# Reshaping a minibinder against the UPF0179 protein DRJ68_02705

Let's begin with the surface that the binder covers. It lies on DRJ68_02705, a UPF0179 protein from the TACK group, and spans strands, loops and short helical stretches, with hydrophobic side chains set among glutamates and arginines.

Here is the target, possibly one domain of the full protein: MMELKPITTLVGELQAKPGFRFVFEGPAEVCYKCKLKEVCALKLEPHTIYMVVEVLGKKHRCMLREGWVVVARVVEADVEAYIDAKLAVPDAIITYKRPTCKNSKCKHLEICQTPYVKEGVKYRILEVYEEKVLCNGRRLVKVKLIRAPLT

And here is our starting minibinder, 79 residues long: NRYREVFREIERLEAENNDGFELNRAFFYRLRRQFARAMELLRRRRAAGGGAEAAAFEREAERIRREAEEMLERFVEQQ

This is the structural model for those sequences.
Amino acid sequence: MMELKPITTLVGELQAKPGFRFVFEGPAEVCYKCKLKEVCALKLEPHTIYMVVEVLGKKHRCMLREGWVVVARVVEADVEAYIDAKLAVPDAIITYKRPTCKNSKCKHLEICQTPYVKEGVKYRILEVYEEKVLCNGRRLVKVKLIRAPLT
Amino acid sequence: NRYREVFREIERLEAENNDGFELNRAFFYRLRRQFARAMELLRRRRAAGGGAEAAAFEREAERIRREAEEMLERFVEQQ
Repeated sequence: MMELKPITTLVGELQAKPGFRFVFEGPAEVCYKCKLKEVCALKLEPHTIYMVVEVLGKKHRCMLREGWVVVARVVEADVEAYIDAKLAVPDAIITYKRPTCKNSKCKHLEICQTPYVKEGVKYRILEVYEEKVLCNGRRLVKVKLIRAPLT
Repeated sequence: NRYREVFREIERLEAENNDGFELNRAFFYRLRRQFARAMELLRRRRAAGGGAEAAAFEREAERIRREAEEMLERFVEQQ
């Protein structure tokens, strides 16, 4: 069984608990001036949701927060997406393709067009929800995905 | 600065509401994404150096910051 490899990085003091989920949008400007950047903001993938799995405890000062960051281990978190209903098989591995959408007012747009699920990346389907959407003649279904560390 | 204050408030409320309720997490993910866009606009303003383009980036970043503050205020009121 292949598991996601934890990444050792720095998280905010308020985030430093197992199970805490956060989105990393990318380094803030001040982070490029930080001497810890290579093990902190530059170690994470932008537009990615992470979950804290272990807190190691050592603290460092953070310019962005004007407070403390804590050494912790994180993994990419599971994420929700809409995929073609034909692909929605529990435990299957898929290559994510973002649905084409021409309706900027769609109530499902946030999940359907989420930047947190990467086009062309392989994911394992952890759960298939009953929520279904008809879009451009395609039947989409809501799923829970986790990145698959495959070669 | 006002952007760092908003950033810290987002983190504080997210920490108080980072339990198993997906609706709360979706709200904070959306808020963080919008706010990250404001921070990127400020970076582009500095790169532009001045003029109408820089002013436009600053105006949009300020709009997003104010919207984030309003979203946070409404979230607190509904709790």

The binder's first helix lies against target L14, L64, R65 and E66, a loop meets F20, and the second helix crosses V23 and I49. All structures and binding changes here are computed by a model, not measured. Each mutation is made in the binder and compared with the best design so far, which we call the reference.

## 1. N18Q

Binder N18, in the loop, rests against target F20 and hydrogen-bonds to the R21 backbone. N18Q seems to diminish predicted affinity. The model cannot place this variant reliably, so we have no contacts to explain why.

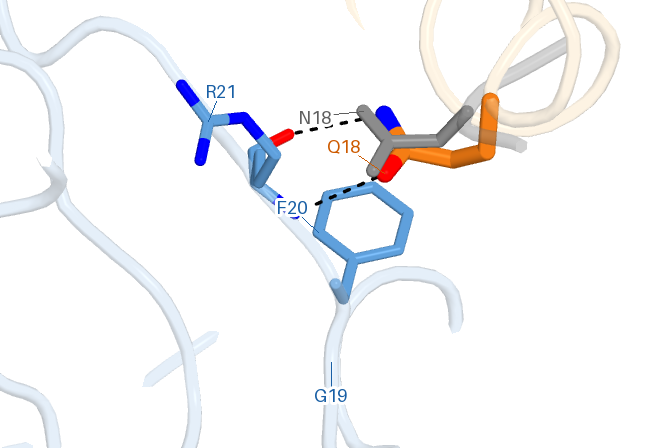
N18Q beside target G19, F20 and R21, with the old side chain gray, the new one orange and target residues blue. These views use one predicted model apiece and draw its polar contacts as dashes; a bond that most other predictions lack is treated as absent in the text.

## 2. F7W

Binder F7, in the first helix, leans on target L64. With F7W applied, predicted binding is greatly enhanced. Tryptophan touches both L64 and R65, and the pose shifts: binder R4 and R8 give up their salt bridges to target E66, and R8 finds E13 and L14. The broader ring may suit this leucine and arginine surface, though the repositioning could matter as much. F7W becomes the reference.

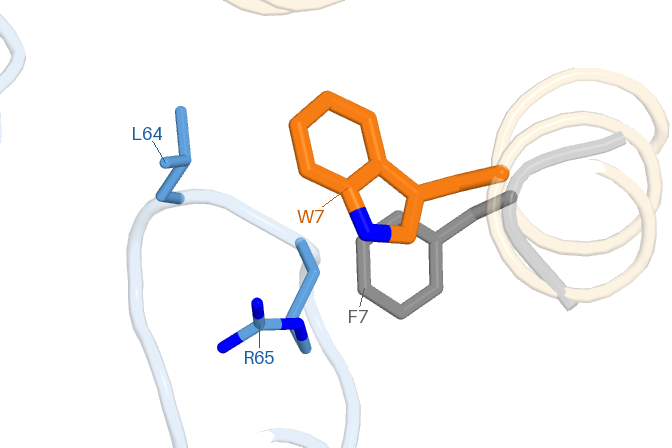
F7W with target L64 and R65, the old binder laid onto the new pose.

## 3. R32Y

In the second helix, binder R32 hydrogen-bonds to the target V23 backbone and forms a salt bridge with E25. The prediction for R32Y is a major setback. Tyrosine finds no lasting partner, the pose moves, and first-helix contacts with target L14, Q15 and F20 go. This spot probably prefers a flexible, positively charged donor.

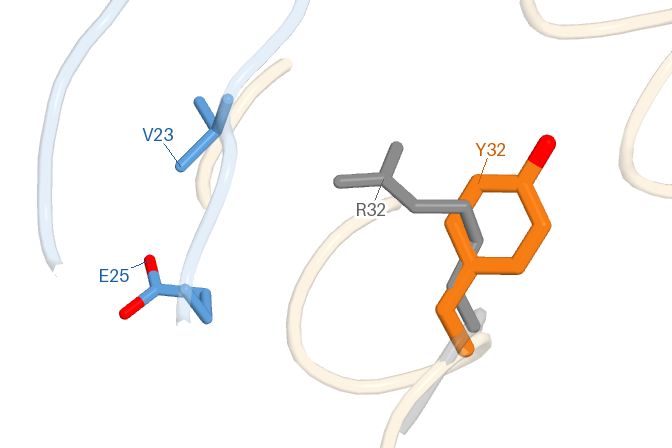
R32Y with target V23 and E25.

## 4. R25M

Binder R25 lies against target V23 and Y116. Next to the reference, R25M is predicted to bind far more weakly. Methionine keeps those neighbors and adds I49, while binder R32 loses its backbone hydrogen bond. The local packing doesn't explain so large a drop.

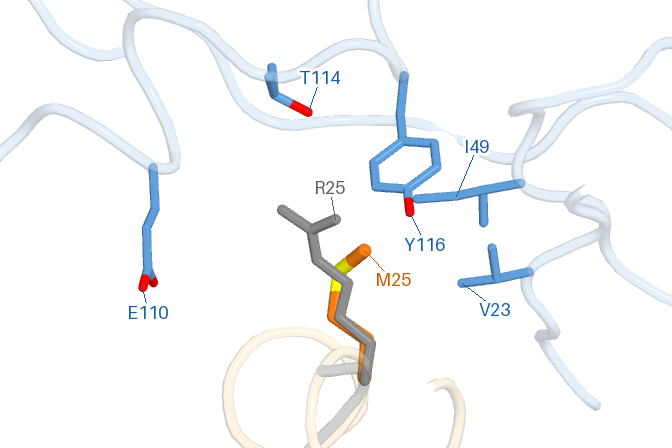
R25M among target V23, I49, E110, T114 and Y116.

## 5. R43Y

Binder R43 touches target V30 and hydrogen-bonds to the backbone of M63 and L64. R43Y seems to cut predicted affinity sharply. Tyrosine contacts V30 and K33, but the backbone bonds disappear. Arginine's long reach and hydrogen-donating tip likely anchor this target loop in a way the ring cannot.

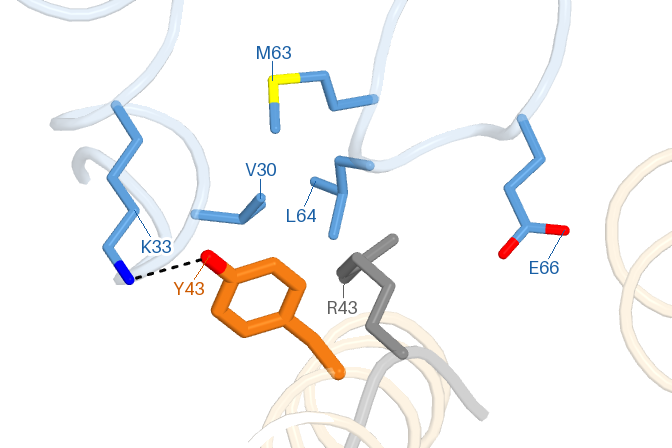
R43Y with target V30, K33, M63, L64 and E66.

## 6. E22D

Binder E22 forms a salt bridge with target R21 while sitting against the like-charged E80. With E22D applied, binding is expected to be much reduced. No reliable pose emerges. The charge is unchanged, so perhaps aspartate is too short to reach R21.

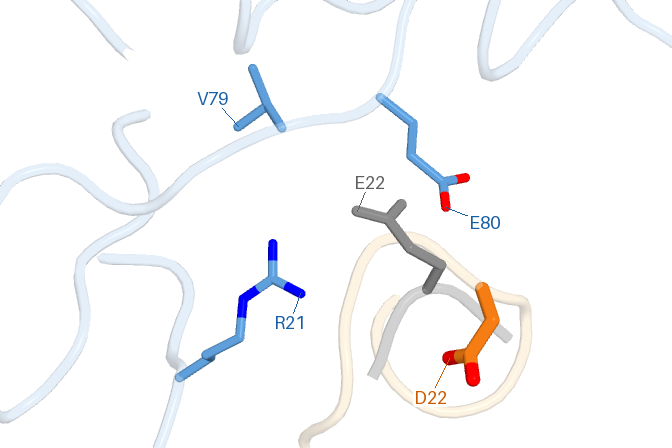
E22D near target R21, V79 and E80, the variant laid onto the earlier design's pose.

## 7. R25V

We return to binder R25 and its neighbors, target V23 and Y116. For R25V, the model predicts a large setback. Valine reaches only V23, and the first helix loses contacts with target L64, E13 and L14. Since methionine also fares poorly, arginine's charge or polar tip may matter in this acidic neighborhood.

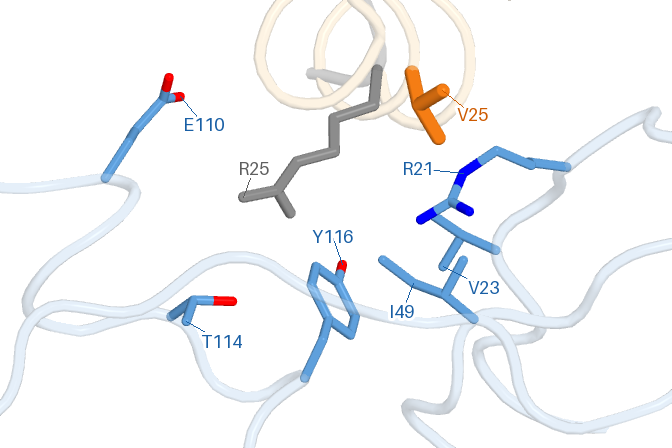
R25V among target R21, V23, I49, E110, T114 and Y116.

## 8. A36L

Binder A36 just grazes target L64. Against the reference, A36L comes out far weaker in the prediction. Leucine does settle on L64, but binder W7 loses its hold there, and contacts with target L14 and Q15 go too. The extra bulk probably competes with the tryptophan.

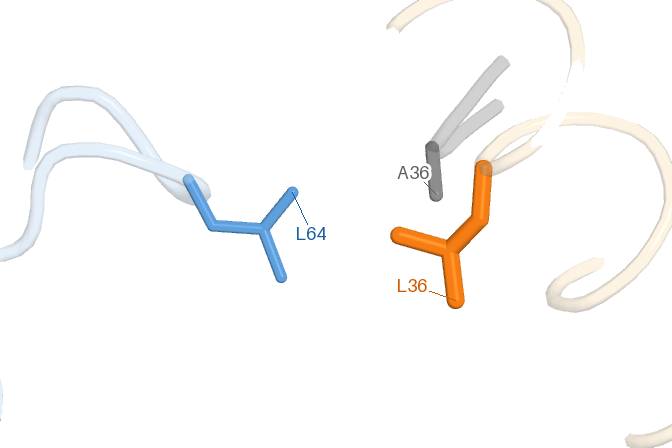
A36L beside target L64.

## 9. E22M

Back to binder E22, paired with target R21 and close to E80. E22M seems to lower predicted affinity greatly. Methionine only brushes E80 and cannot form the salt bridge, although binder R25 gains one with target E110. The R21 pairing apparently outweighs any repulsion from E80.

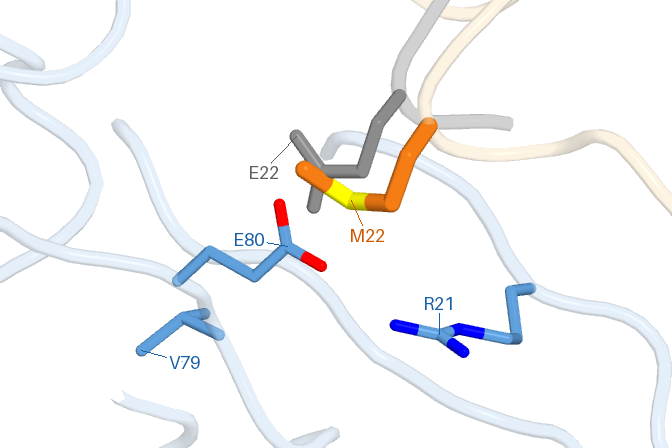
E22M with target R21, V79 and E80.

## 10. Y29S

In the reference, binder Y29 rests on target E25. With Y29S applied, predicted binding is enhanced. Serine hydrogen-bonds to E25, and a small hydroxyl side chain plausibly suits that carboxylate better than a bulky ring pressed against it. The reference now carries F7W+Y29S.

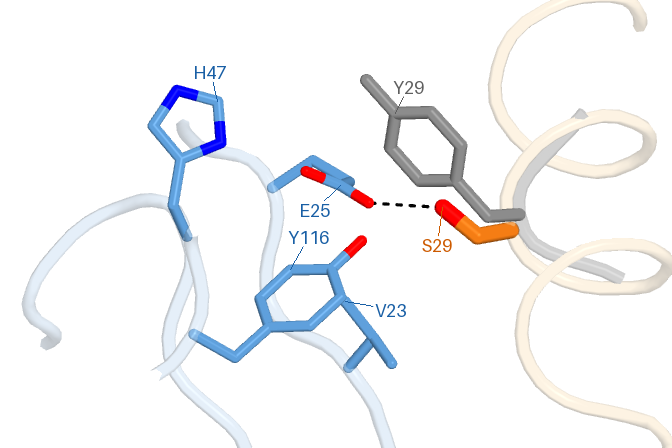
Y29S with target V23, E25, H47 and Y116.

## 11. R4E

Binder R4 touches target E66 and sits near the like-charged R61. The computed result for R4E is a severe setback. The binder's placement becomes uncertain, so we can only guess that repulsion from E66 outweighs any attraction to R61.

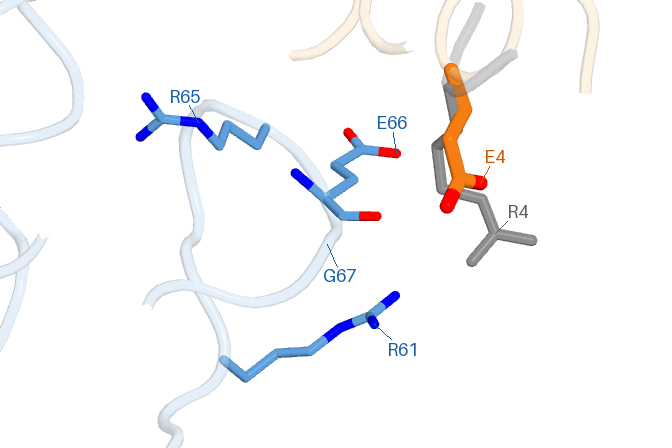
R4E near target R61, R65, E66 and G67.

## 12. N18Q

We meet N18Q again, now on the F7W+Y29S background, where N18 still touches target F20 and bonds to the R21 backbone. The variant is predicted to be about equivalent to the reference. Glutamine preserves both interactions and also leans on R21, while binder F21 loses target V23. The same mutation hurts the starting design, so its effect appears to depend on context. We keep asparagine.

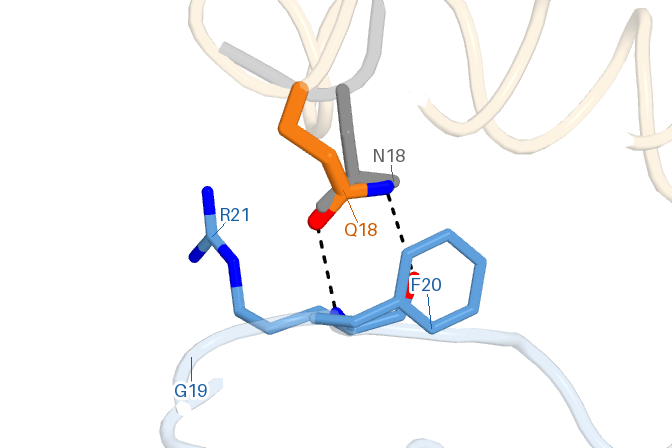
N18Q with target G19, F20 and R21.

## 13. A26L

Binder A26 makes only glancing contact with target E110. A26L seems to diminish predicted affinity considerably. Leucine meets E110 and Y116, and binder L23 gains contacts nearby, but binder F21 comes away from target R21 and F22, and R8 loses its bridge to E13. Added bulk here may lever the binder off other contacts.

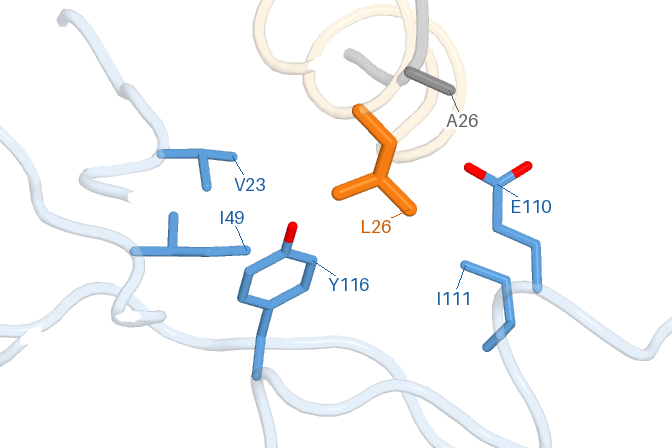
A26L among target V23, I49, E110, I111 and Y116.

## 14. E40D

Binder E40 sits against target E29, acid beside acid. With E40D applied, predicted binding is roughly maintained. Aspartate hardly reaches E29, so this contact probably contributes little either way. The reference keeps E40.

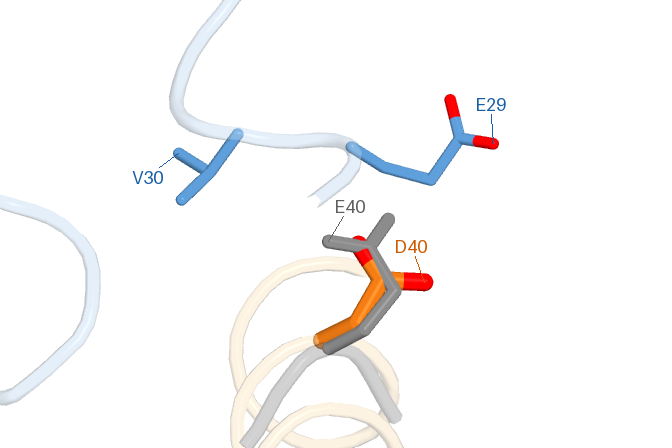
E40D with target E29 and V30.

## 15. M39E

Binder M39 lies across target R65 and E66. For M39E, the model gives a large setback. Glutamate holds no stable contact, and binder W7 loses both L64 and R65 on the target. A charge here, near E66, may unsettle the packing around the tryptophan.

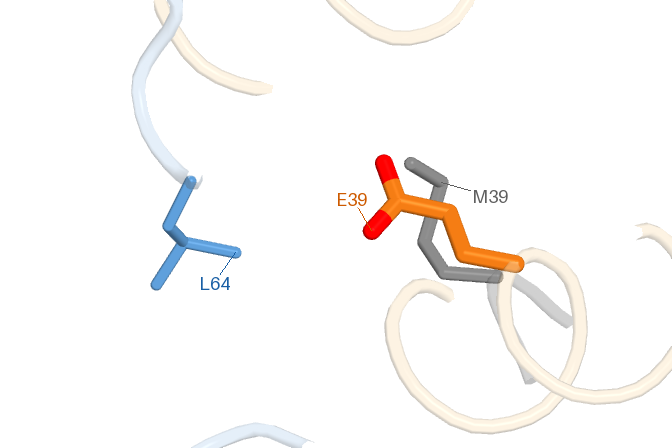
M39E near target L64, the old binder laid onto the new pose.

## 16. E14Q

Binder E14 rests on target F20. Compared with the reference, E14Q is expected to bind about equally. Glutamine keeps F20 and hydrogen-bonds to target Q15, while binder R32 loses its backbone bond. The charge at position 14 looks dispensable, but with no gain we keep E14.

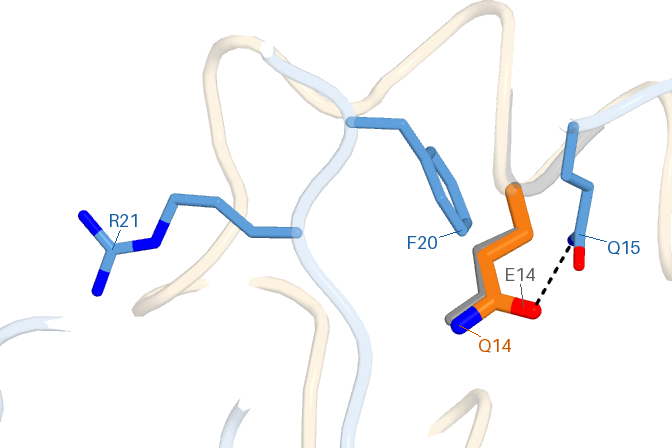
E14Q with target Q15, F20 and R21.

## 17. M39R

Again we take binder M39, against target R65 and E66. M39R seems to reduce predicted affinity steeply. Arginine forms a salt bridge with E66, but binder R46 loses its own bridge to that residue, and R8 loses E13. With either charge faring badly, this position likely wants a neutral, hydrophobic side chain.

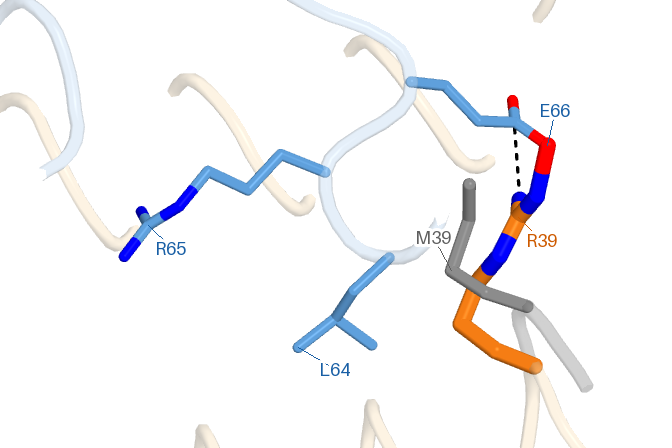
M39R with target L64, R65 and E66.

## 18. E22K

Binder E22 lies between its salt-bridge partner, target R21, and the acidic E80. With E22K applied, predicted binding is greatly reduced. Lysine scarcely meets E80, and binder F21 loses target R21, F22 and V23. Taken with aspartate and methionine, this suggests the site needs both glutamate's charge and its length.

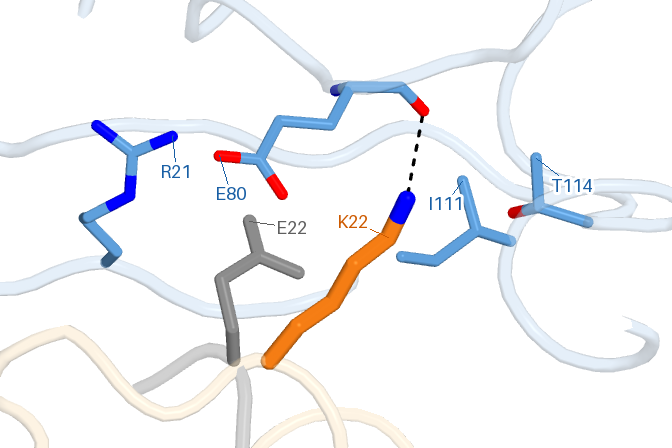
E22K with target R21, E80, I111 and T114.

## What this target wants

The best design is F7W+Y29S, predicted to bind far better than the start, with a confidently modelled interface.

Its sequence is: NRYREVWREIERLEAENNDGFELNRAFFSRLRRQFARAMELLRRRRAAGGGAEAAAFEREAERIRREAEEMLERFVEQQ

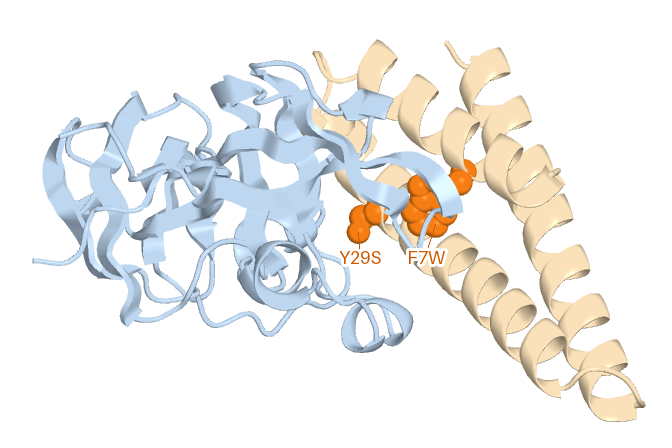
The final complex, target pale blue and binder pale orange, with side chains that differ from the start as orange spheres.

The predictions favor a broad aromatic at binder position 7, against target L64 and R65, with neutral methionine at 39 and small alanine at 36. They favor glutamate at 22 to pair with target R21, and serine at 29 to hydrogen-bond to E25. Arginine is preferred at 4, beside target E66, at 25, against V23 and Y116, and at 32 and 43, where it reaches the target backbone. Binder F21 also covers target F22, V23 and I49, though no design changes it.

Conservative swaps look tolerable at binder positions 14 and 40, and at 18 depending on the background. The predictions argue against leucine's bulk at 26 or 36, either charge at 39, reversed charges at 4 or 22, and hydrophobic or aromatic replacements for the arginines at 25, 32 and 43. On this surface, a new local contact is often predicted to come with greater losses elsewhere.